# Side-chain swaps in a minibinder against an HDOD domain-containing protein

The target is an HDOD domain-containing protein from Piscirickettsiaceae.

Target sequence: MLAAALKNIFNTREVLEIIEHSKDVAFCCAELSEYVDGVSRDEAYLIGLFHNGGALLLATKEPETYPKFFSLTNSSPISGVHKEIEKYGTSHMDIGILLGQRWKLPVEMLNVIMHHHTERNDMGQEKIRGMMAMVKISNMIVNEISLGSYITEEAKSYLKNAQQELLLDPETINQIRRILISSL

Starting binder: SNIREAKFAIFLALIKLEVEGGEENEEYKKIIKQLQKLQKSKNPTLEDVKEIISQSEELSEFYKEIFKNQ

Computed backbone of the complex, before any changes:
């Protein structure tokens, strides 16, 4: 009830879609947490919620223009961010870091916010690599449901490296997808 | 769960406070700190969130509809 009222305050349809995306990613992260050493279900849910806080802030301030860049960063995780930076002179990751620092989020979460749009998943401690992979896979599951169709070659490489980090088989991803769809 | 709904409400409240002034508003700065502490607690509730945001008349006006309906 309170959460529904808070969403009414962000009453532009495109901004609400970003809010729902963040909630859905948080759900997927929580389901993936059993495959990520050292990450609790609650911790996983939290980073899923927070990782796109910068995007939500941008969209709330620029509701007529920013949401299309958010969609682009989801379908083309590397080149979409380049377009975002070209347009705004900054990225949702940069803004997300400023917010995360202000809110005193743990350093592990700040690393995920900073790097969740990189192809490489080979930096930092095992926990941070696992969290990054978890968030990347969760984003792609949610994007498949909302976007309906195409995974770009760029997005395929992005997902493949994360799947290899967690050693997930396709049936695990299918199970999580089914659980998310049934929870909608 | 109620814990997840509380965490979601905290996330949205933090974003809204940043849009409305964030650290430049001393009242909101206090509320942000309280929400941060609540986020770290084991069992946050929606009532905990409501109590924190009610400390601001401006913020309470934004959430007035939900509080009226409860």
């Amino acid at each position: 009830m309170l959460a529904a009222a808070l969403k009414n305050i962000f009453n532009t349809r495109e901004v609400l879609e970003i809010i729902e995306h963040s909630k859905d990613v948080a759900f997927c992260c929580a389901e993936l947490s059993e495959y990520v050493d050292g990450v609790s279900r609650d911790e996983a849910y939290l980073i899923g919620l927070f990782h796109n806080g910068g995007a939500l802030l941008l969209a709330t301030k620029e509701p007529e223009t920013y949401p299309k860049f958010f969609s682009l960063t989801n379908s083309s995780p590397i080149s979409g961010v380049h377009k975002e930076i070209e347009k705004y002179g900054t990225s949702h990751m940069d803004i997300g870091i400023l917010l995360g620092q202000r809110w005193k989020l743990p350093v592990e979460m700040l690393n995920v916010i900073m790097h969740h749009h990189t192809e490489r998943n080979d930096m930092g401690q095992e926990k941070i690599r696992g969290m990054m992979a978890m968030v990347k896979i969760s984003n792609m599951i949610v994007n498949e449901i909302s976007l309906g169709s195409y995974i770009t070659e760029e997005a395929k490489s992005y997902l493949k490296n994360a799947q290899q980090e967690l050693l997930l088989d396709p049936e695990t991803i299918n199970q999580i997808r089914r659980i998310l769809i049934s929870s909608l | 769960s109620n814990i997840r709904e509380a965490k979601f409400a905290i996330f949205l409240a933090l974003i809204k406070l940043e849009v409305e002034g964030g650290e430049e508003n001393e009242e909101y700065k206090k509320i942000i700190k309280q929400l941060q502490k609540l986020q770290k607690s084991k069992n946050p509730t929606l009532e905990d969130v409501k109590e924190i945001i009610s400390q601001s008349e401006e913020l309470s006006e934004f959430y007035k509809e939900i509080f009226k309906n409860q």

All structures and effects on binding are computational predictions, not measurements.

## 1. Positions 5, 18 and 19

Swapping the binder's glutamate 5 to alanine, glutamate 18 to proline and valine 19 to glutamine greatly weakens predicted binding relative to the baseline, the best design so far. The variant cannot be placed reliably. It gives up salt bridges from Glu5 to target Lys23 and from Glu18 to target Arg102, plus Val19's packing against target Leu57 and Thr60. Proline may also disrupt helix 1.

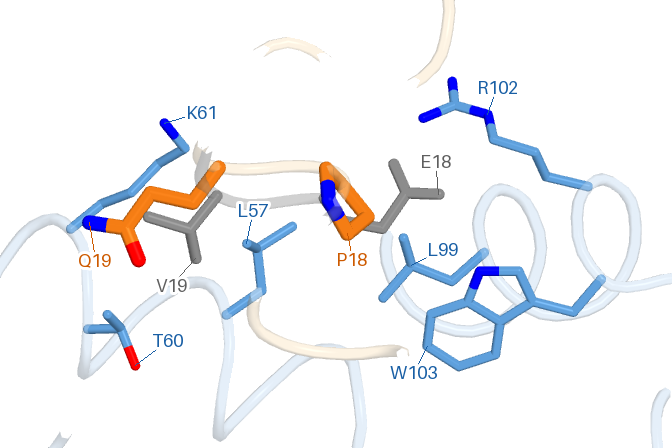
Glutamate 18 to proline and valine 19 to glutamine, overlaid on the earlier pose near target Leu57, Thr60 and Arg102, with old side chains gray, new ones orange and target residues blue. Each close-up shows one of several predicted models, with close polar atoms joined by dashes; only those that persist from model to model count as bonds in the text.

## 2. Positions 8, 16, 23 and 40

With phenylalanine 8 to leucine, lysine 16 to glutamine, glutamate 23 to glutamine and lysine 40 to arginine installed, the binder is predicted to be far inferior. Its position becomes uncertain. In the baseline, Phe8 rests against target Ile19, Lys23 and Leu49, a surface leucine may underfill, although the other swaps could contribute.

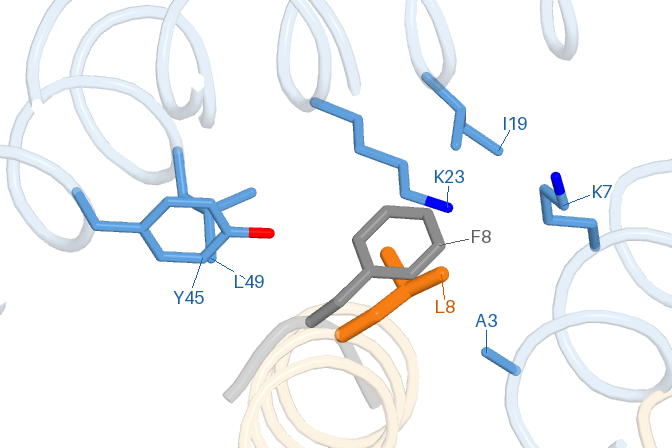
Phenylalanine 8 to leucine, overlaid on the earlier pose near target Ile19, Lys23 and Leu49.

## 3. Positions 5 and 14

The variant carrying glutamate 5 to aspartate and leucine 14 to asparagine performs far worse than the baseline in prediction. The shorter Asp5 loses the salt bridge to target Lys23. Polar Asn14 still touches target Trp103 but leaves Phe50, probably a poor exchange on this nonpolar patch. A new salt bridge from binder Lys7 to target Asp42 does not compensate.

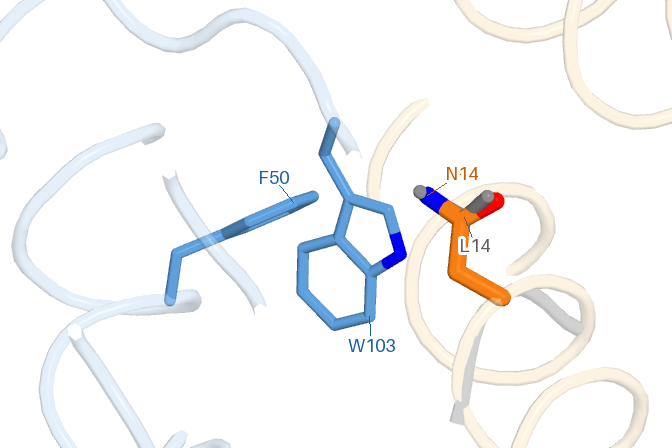
Leucine 14 to asparagine beside target Phe50 and Trp103.

## 4. Positions 18, 40, 63 and 69

Glutamate 18 to isoleucine, lysine 40 to glutamine, tyrosine 63 to valine and asparagine 69 to valine give much weaker predicted binding. No dependable pose emerges. Isoleucine can reproduce neither Glu18's salt bridge to target Arg102 nor its hydrogen bond to target Trp103. This is a plausible cause, since binder Lys40 and Asn69 only graze the target.

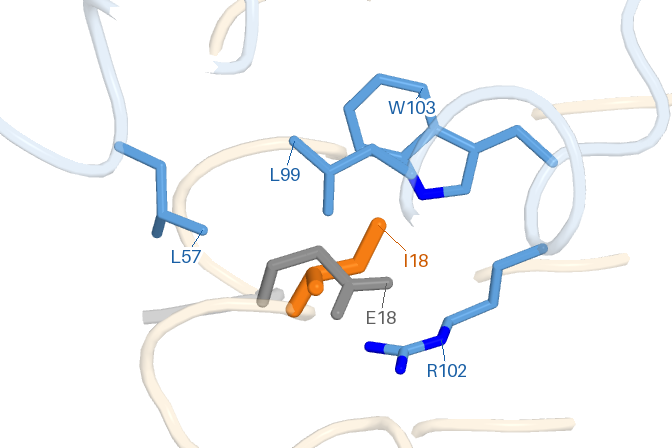
Glutamate 18 to isoleucine, overlaid on the earlier pose near target Leu99, Arg102 and Trp103.

## 5. Positions 12 and 49

In the presence of leucine 12 to tyrosine and valine 49 to tryptophan, modelled binding appears sharply diminished. The docking is unresolved. Binder Leu12 fits against target Leu6, Phe10 and Ile19, where tyrosine may be too bulky and polar. Binder Val49 has no stable target contact, so tryptophan might instead disturb the fold.

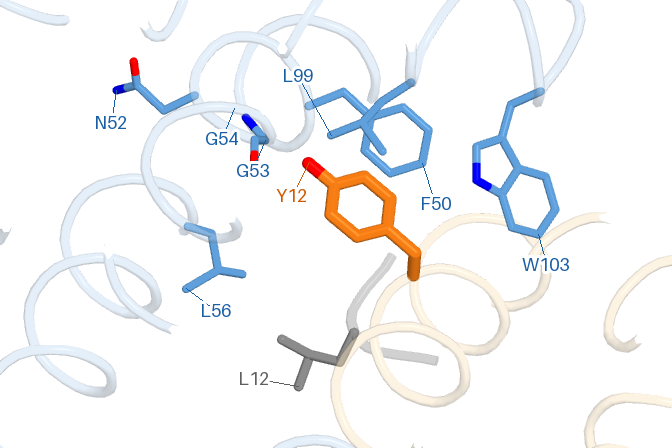
Leucine 12 to tyrosine, with target Phe50, Leu56 and Trp103.

## 6. Positions 4, 5, 11 and 12

Arginine 4 to tryptophan, glutamate 5 to aspartate, phenylalanine 11 to methionine and leucine 12 to tyrosine severely weaken predicted binding. The pose is again uncertain. Binder Phe11 covers target Leu49, Phe50, Gly53 and Leu56, and flexible methionine may replace its flat ring poorly. However, Asp5 and Tyr12 also occur in earlier weakened variants.

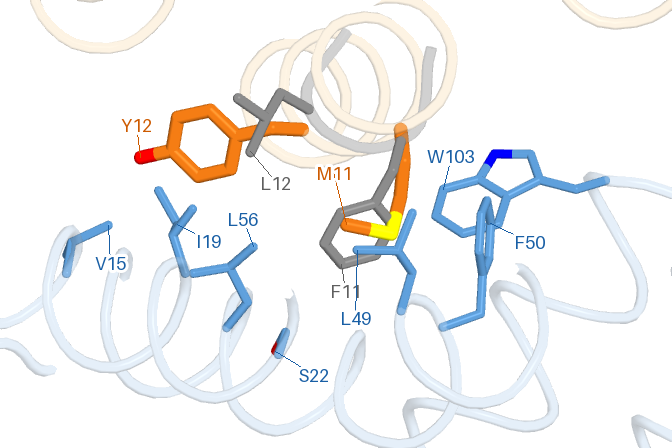
Phenylalanine 11 to methionine and leucine 12 to tyrosine, with target Ile19, Leu49, Phe50 and Leu56.

## 7. Positions 11 and 14

With phenylalanine 11 to tyrosine and leucine 14 to glutamate, the binder is expected to be far inferior. It finds no convincing placement. Both original residues lie against target Phe50, and burying a hydroxyl and a charge there would probably cost favorable interactions with water.

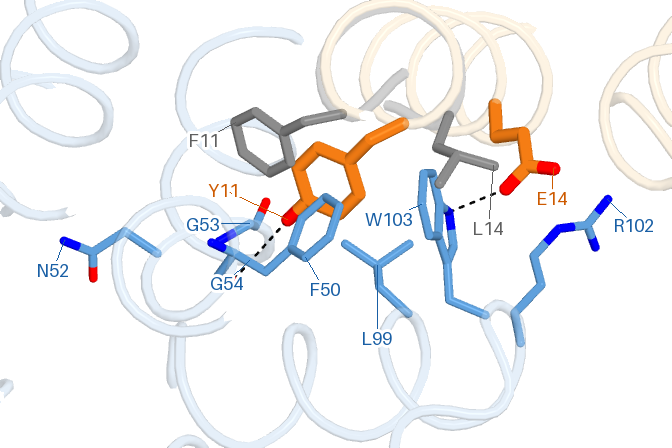
Phenylalanine 11 to tyrosine and leucine 14 to glutamate, with target Phe50, Gly53 and Trp103.

## 8. Positions 5, 18 and 67

The variant combining glutamate 5 to isoleucine, glutamate 18 to valine and phenylalanine 67 to alanine fares far worse in prediction. Its orientation is unsettled. The acidic partners of target Lys23 and Arg102 disappear, and their β-branched replacements suit a helix less well. Binder Phe67 has no lasting target contact.

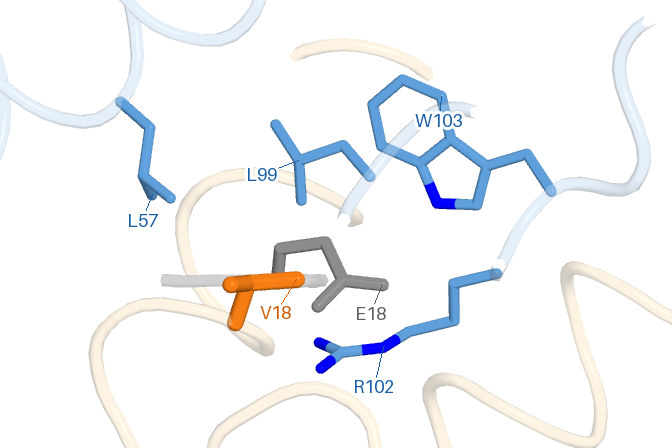
Glutamate 18 to valine, overlaid on the earlier pose near target Leu99, Arg102 and Trp103.

## 9. Positions 15, 23, 53 and 62

Against the baseline, isoleucine 15 to threonine, glutamate 23 to lysine, isoleucine 53 to phenylalanine and phenylalanine 62 to leucine are computed to bind much more weakly. No trustworthy pose results. Threonine may be too small and polar for Ile15's site among target Phe10, Gly53, Leu56 and Trp103, while lysine could repel target Arg102, formerly paired with Glu23.

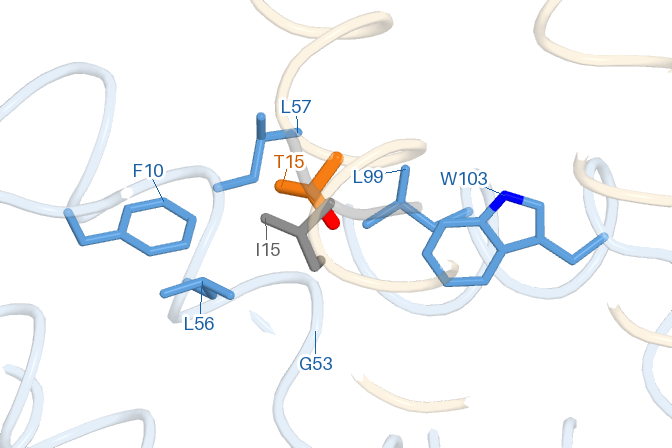
Isoleucine 15 to threonine, with target Phe10, Leu56 and Trp103.

## 10. Positions 7 and 63

With lysine 7 to glutamine and tyrosine 63 to leucine, predicted binding appears enhanced. Binder Lys7 lies against target Tyr45, whereas Gln7 hydrogen-bonds to the backbone of target Asp42 and touches target Leu46. This anchoring may explain the gain, since Leu63 loses tyrosine's contact with target Ile9. Binder Glu18 also trades its contacts with target Trp103 for Leu57. The variant becomes the baseline.

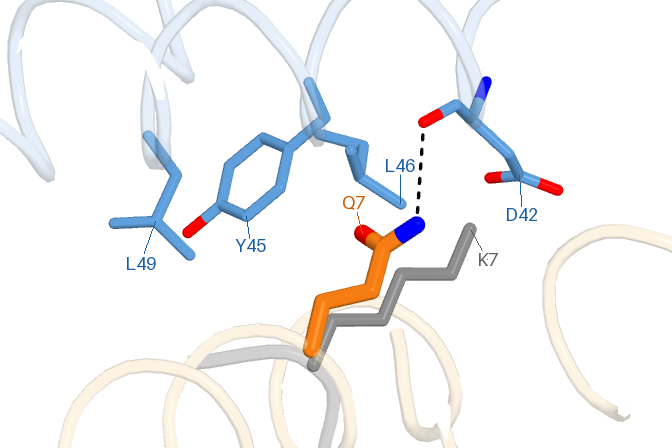
Lysine 7 to glutamine beside target Asp42, Tyr45 and Leu46.

## 11. Positions 7, 15 and 39

Glutamine 7 to tyrosine, isoleucine 15 to lysine and glutamine 39 to leucine greatly weaken predicted binding. The complex is poorly defined. Both glutamines touch target Leu46, but the likeliest problem is binder Lys15, which brings a charge into the hydrophobic site around target Phe10 and Leu56.

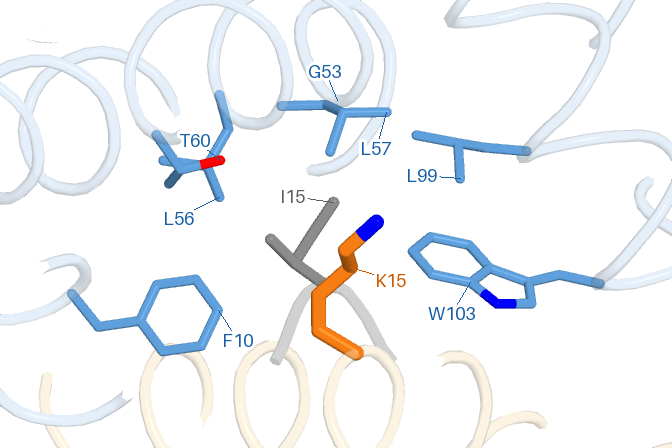
Isoleucine 15 to lysine, with target Phe10, Leu56 and Trp103.

## 12. Positions 12 and 32

Leucine 12 to alanine and isoleucine 32 to glutamate yield a far inferior predicted binder. Ala12 keeps target Phe10 but cannot reach Leu6 or Ile19. Glu32 exchanges packing on target Trp103 for a salt bridge to Arg102. The pose shifts, and binder Gln7 loses its hydrogen bond. New polar contacts apparently cannot repay the lost packing.

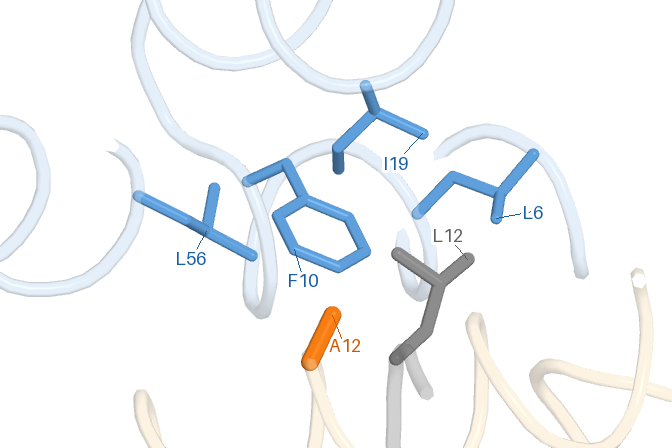
Leucine 12 to alanine beside target Leu6, Phe10 and Ile19.

## 13. Positions 28 and 62

The tyrosine 28 to glutamate and phenylalanine 62 to valine variant is predicted to perform worse than the baseline. Tyr28 lies against target Arg102 and hydrogen-bonds to Trp103, but Glu28 holds neither. Phe62 covers target Leu6 and Ile9, whereas Val62 only brushes Leu6. Either aromatic ring may therefore matter.

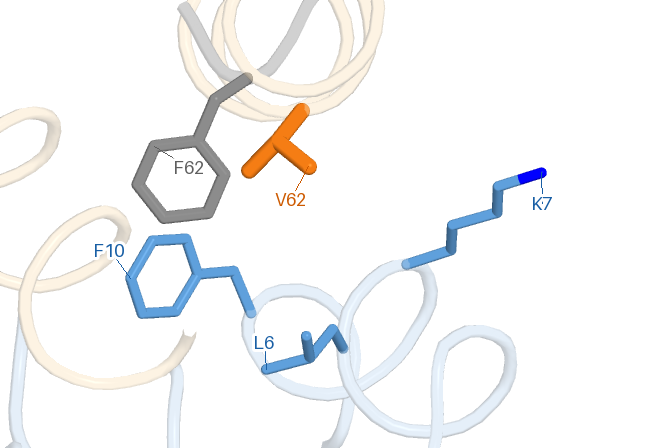
Phenylalanine 62 to valine near target Leu6 and Phe10, with the old binder overlaid on the new pose.

## 14. Positions 7, 63 and 66

Glutamine 7 to tyrosine, leucine 63 to tyrosine and isoleucine 66 to leucine give stronger predicted binding. Tyr7 forfeits the hydrogen bond but stays against target Leu46, and the restored Tyr63 makes no persistent contact. Leu66 reaches target Leu6, which baseline Ile66 does not, possibly adding hydrophobic burial. These swaps are carried forward, suggesting that Tyr7 alone does not explain variant 11.

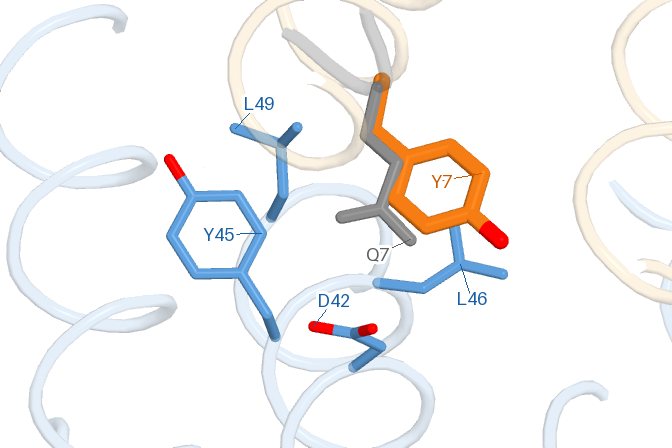
Glutamine 7 to tyrosine beside target Asp42, Tyr45 and Leu46.

## 15. Positions 3, 4, 19 and 34

In the presence of isoleucine 3 to valine, arginine 4 to glutamine, valine 19 to alanine and glutamine 34 to valine, modelled binding appears enhanced. Gln4 replaces arginine's salt bridge to target Asp42 with a hydrogen bond, perhaps relieving repulsion from target Arg41. Val3 stays against Asp42, and binder Tyr7 spreads onto target Asp42 and Tyr45. Ala19 trades packing on target Thr60 for a backbone hydrogen bond with Lys61, while position 34 remains outside the interface. All four swaps enter the baseline.

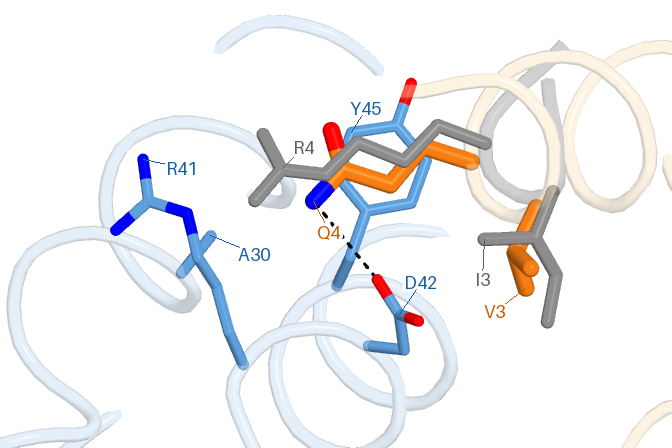
Arginine 4 to glutamine and isoleucine 3 to valine near target Arg41, Asp42 and Tyr45.

## 16. Positions 7, 15, 32 and 39

Tyrosine 7 to arginine, isoleucine 15 to serine, isoleucine 32 to glutamate and glutamine 39 to valine sharply weaken predicted binding. The placement is doubtful. Both isoleucines contact target Trp103, and their polar replacements probably leave it poorly covered. Tyr7's ring is also lost from target Tyr45 and Leu46.

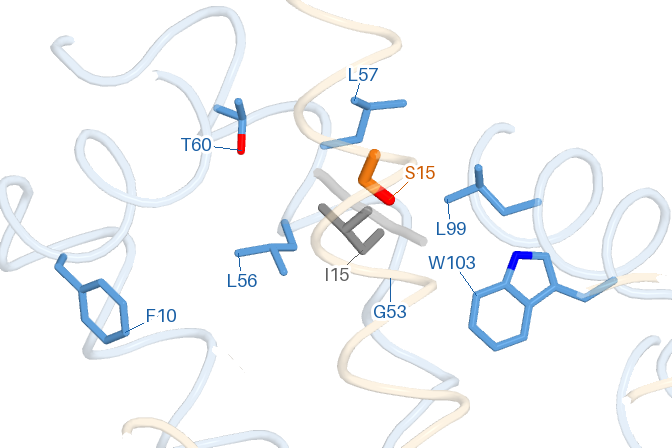
Isoleucine 15 to serine, with target Phe10, Leu57 and Trp103.

## 17. Positions 23, 32 and 46

With glutamate 23 to glutamine, isoleucine 32 to valine and leucine 46 to aspartate installed, the binder is predicted to be roughly equivalent. Gln23 loses the salt bridge to target Arg102, which thus seems dispensable here. Val32 retains target Trp103 and adds Lys104, and binder position 46 stays clear of the target. The baseline stands.

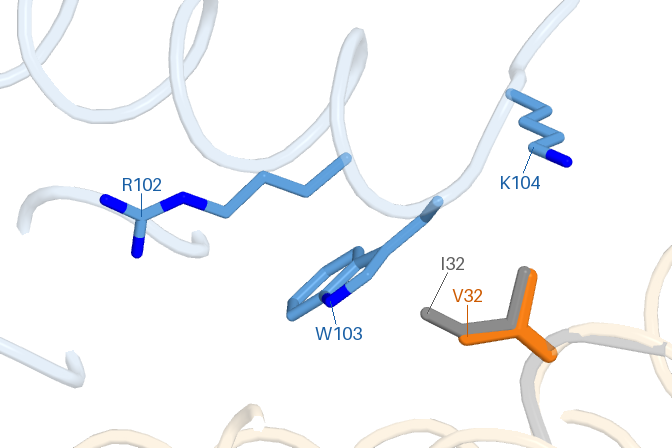
Isoleucine 32 to valine beside target Trp103 and Lys104.

## 18. Positions 18, 35 and 61

The variant with glutamate 18 to tryptophan, leucine 35 to proline and glutamate 61 to leucine performs far worse in prediction. Trp18 contacts target Leu57, Leu99 and Arg102 but cannot form the salt bridge. Pro35 loses leucine's packing on target Phe50 and may kink helix 2. Binder position 61 remains uninvolved.

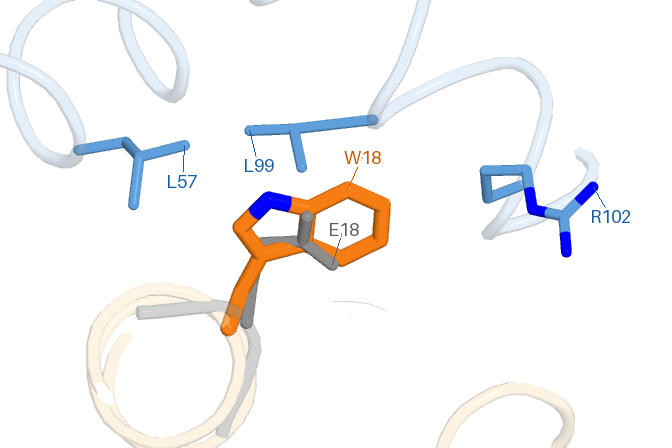
Glutamate 18 to tryptophan beside target Leu57, Leu99 and Arg102.

## What the predictions favor

Variant 15 is the best overall, with a confidently modelled interface and far better predicted binding than the start. It carries Val3, Gln4, Tyr7, Ala19, Val34 and Leu66.

Final binder: SNVQEAYFAIFLALIKLEAEGGEENEEYKKIIKVLQKLQKSKNPTLEDVKEIISQSEELSEFYKELFKNQ

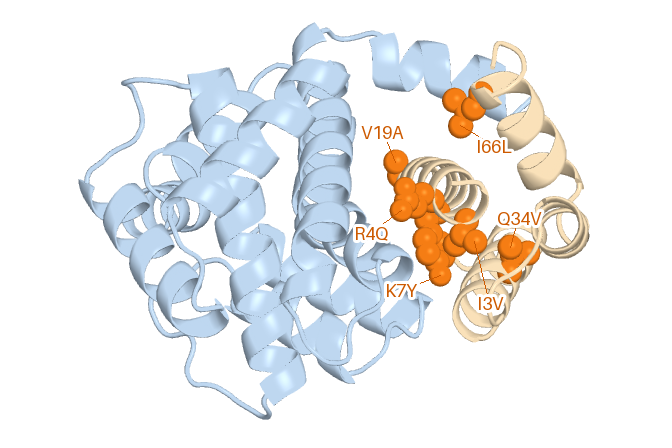
The final complex, with the target pale blue, the binder pale orange and side chains that differ from the start as orange spheres.

Because every variant combines swaps, individual preferences are inferences. The predictions favor a hydrophobic face on binder helix 1, with Phe8, Phe11, Leu12, Leu14 and Ile15 covering target Phe10, Ile19, Leu49, Phe50, Leu56 and Trp103. Binder Tyr28, an aliphatic residue at 32, Leu35 and Phe62 support this face.

At the edges, they favor binder Glu18 opposite target Arg102, an uncharged hydrogen-bonding residue at position 4 near target Arg41 and Asp42, and tyrosine at position 7 against target Tyr45 and Leu46. Binder Glu5 is also worth keeping, although its salt bridge is absent from the final model. They disfavor polar, charged or much smaller residues on the hydrophobic face, tyrosine at position 12, and proline in the contacting helices.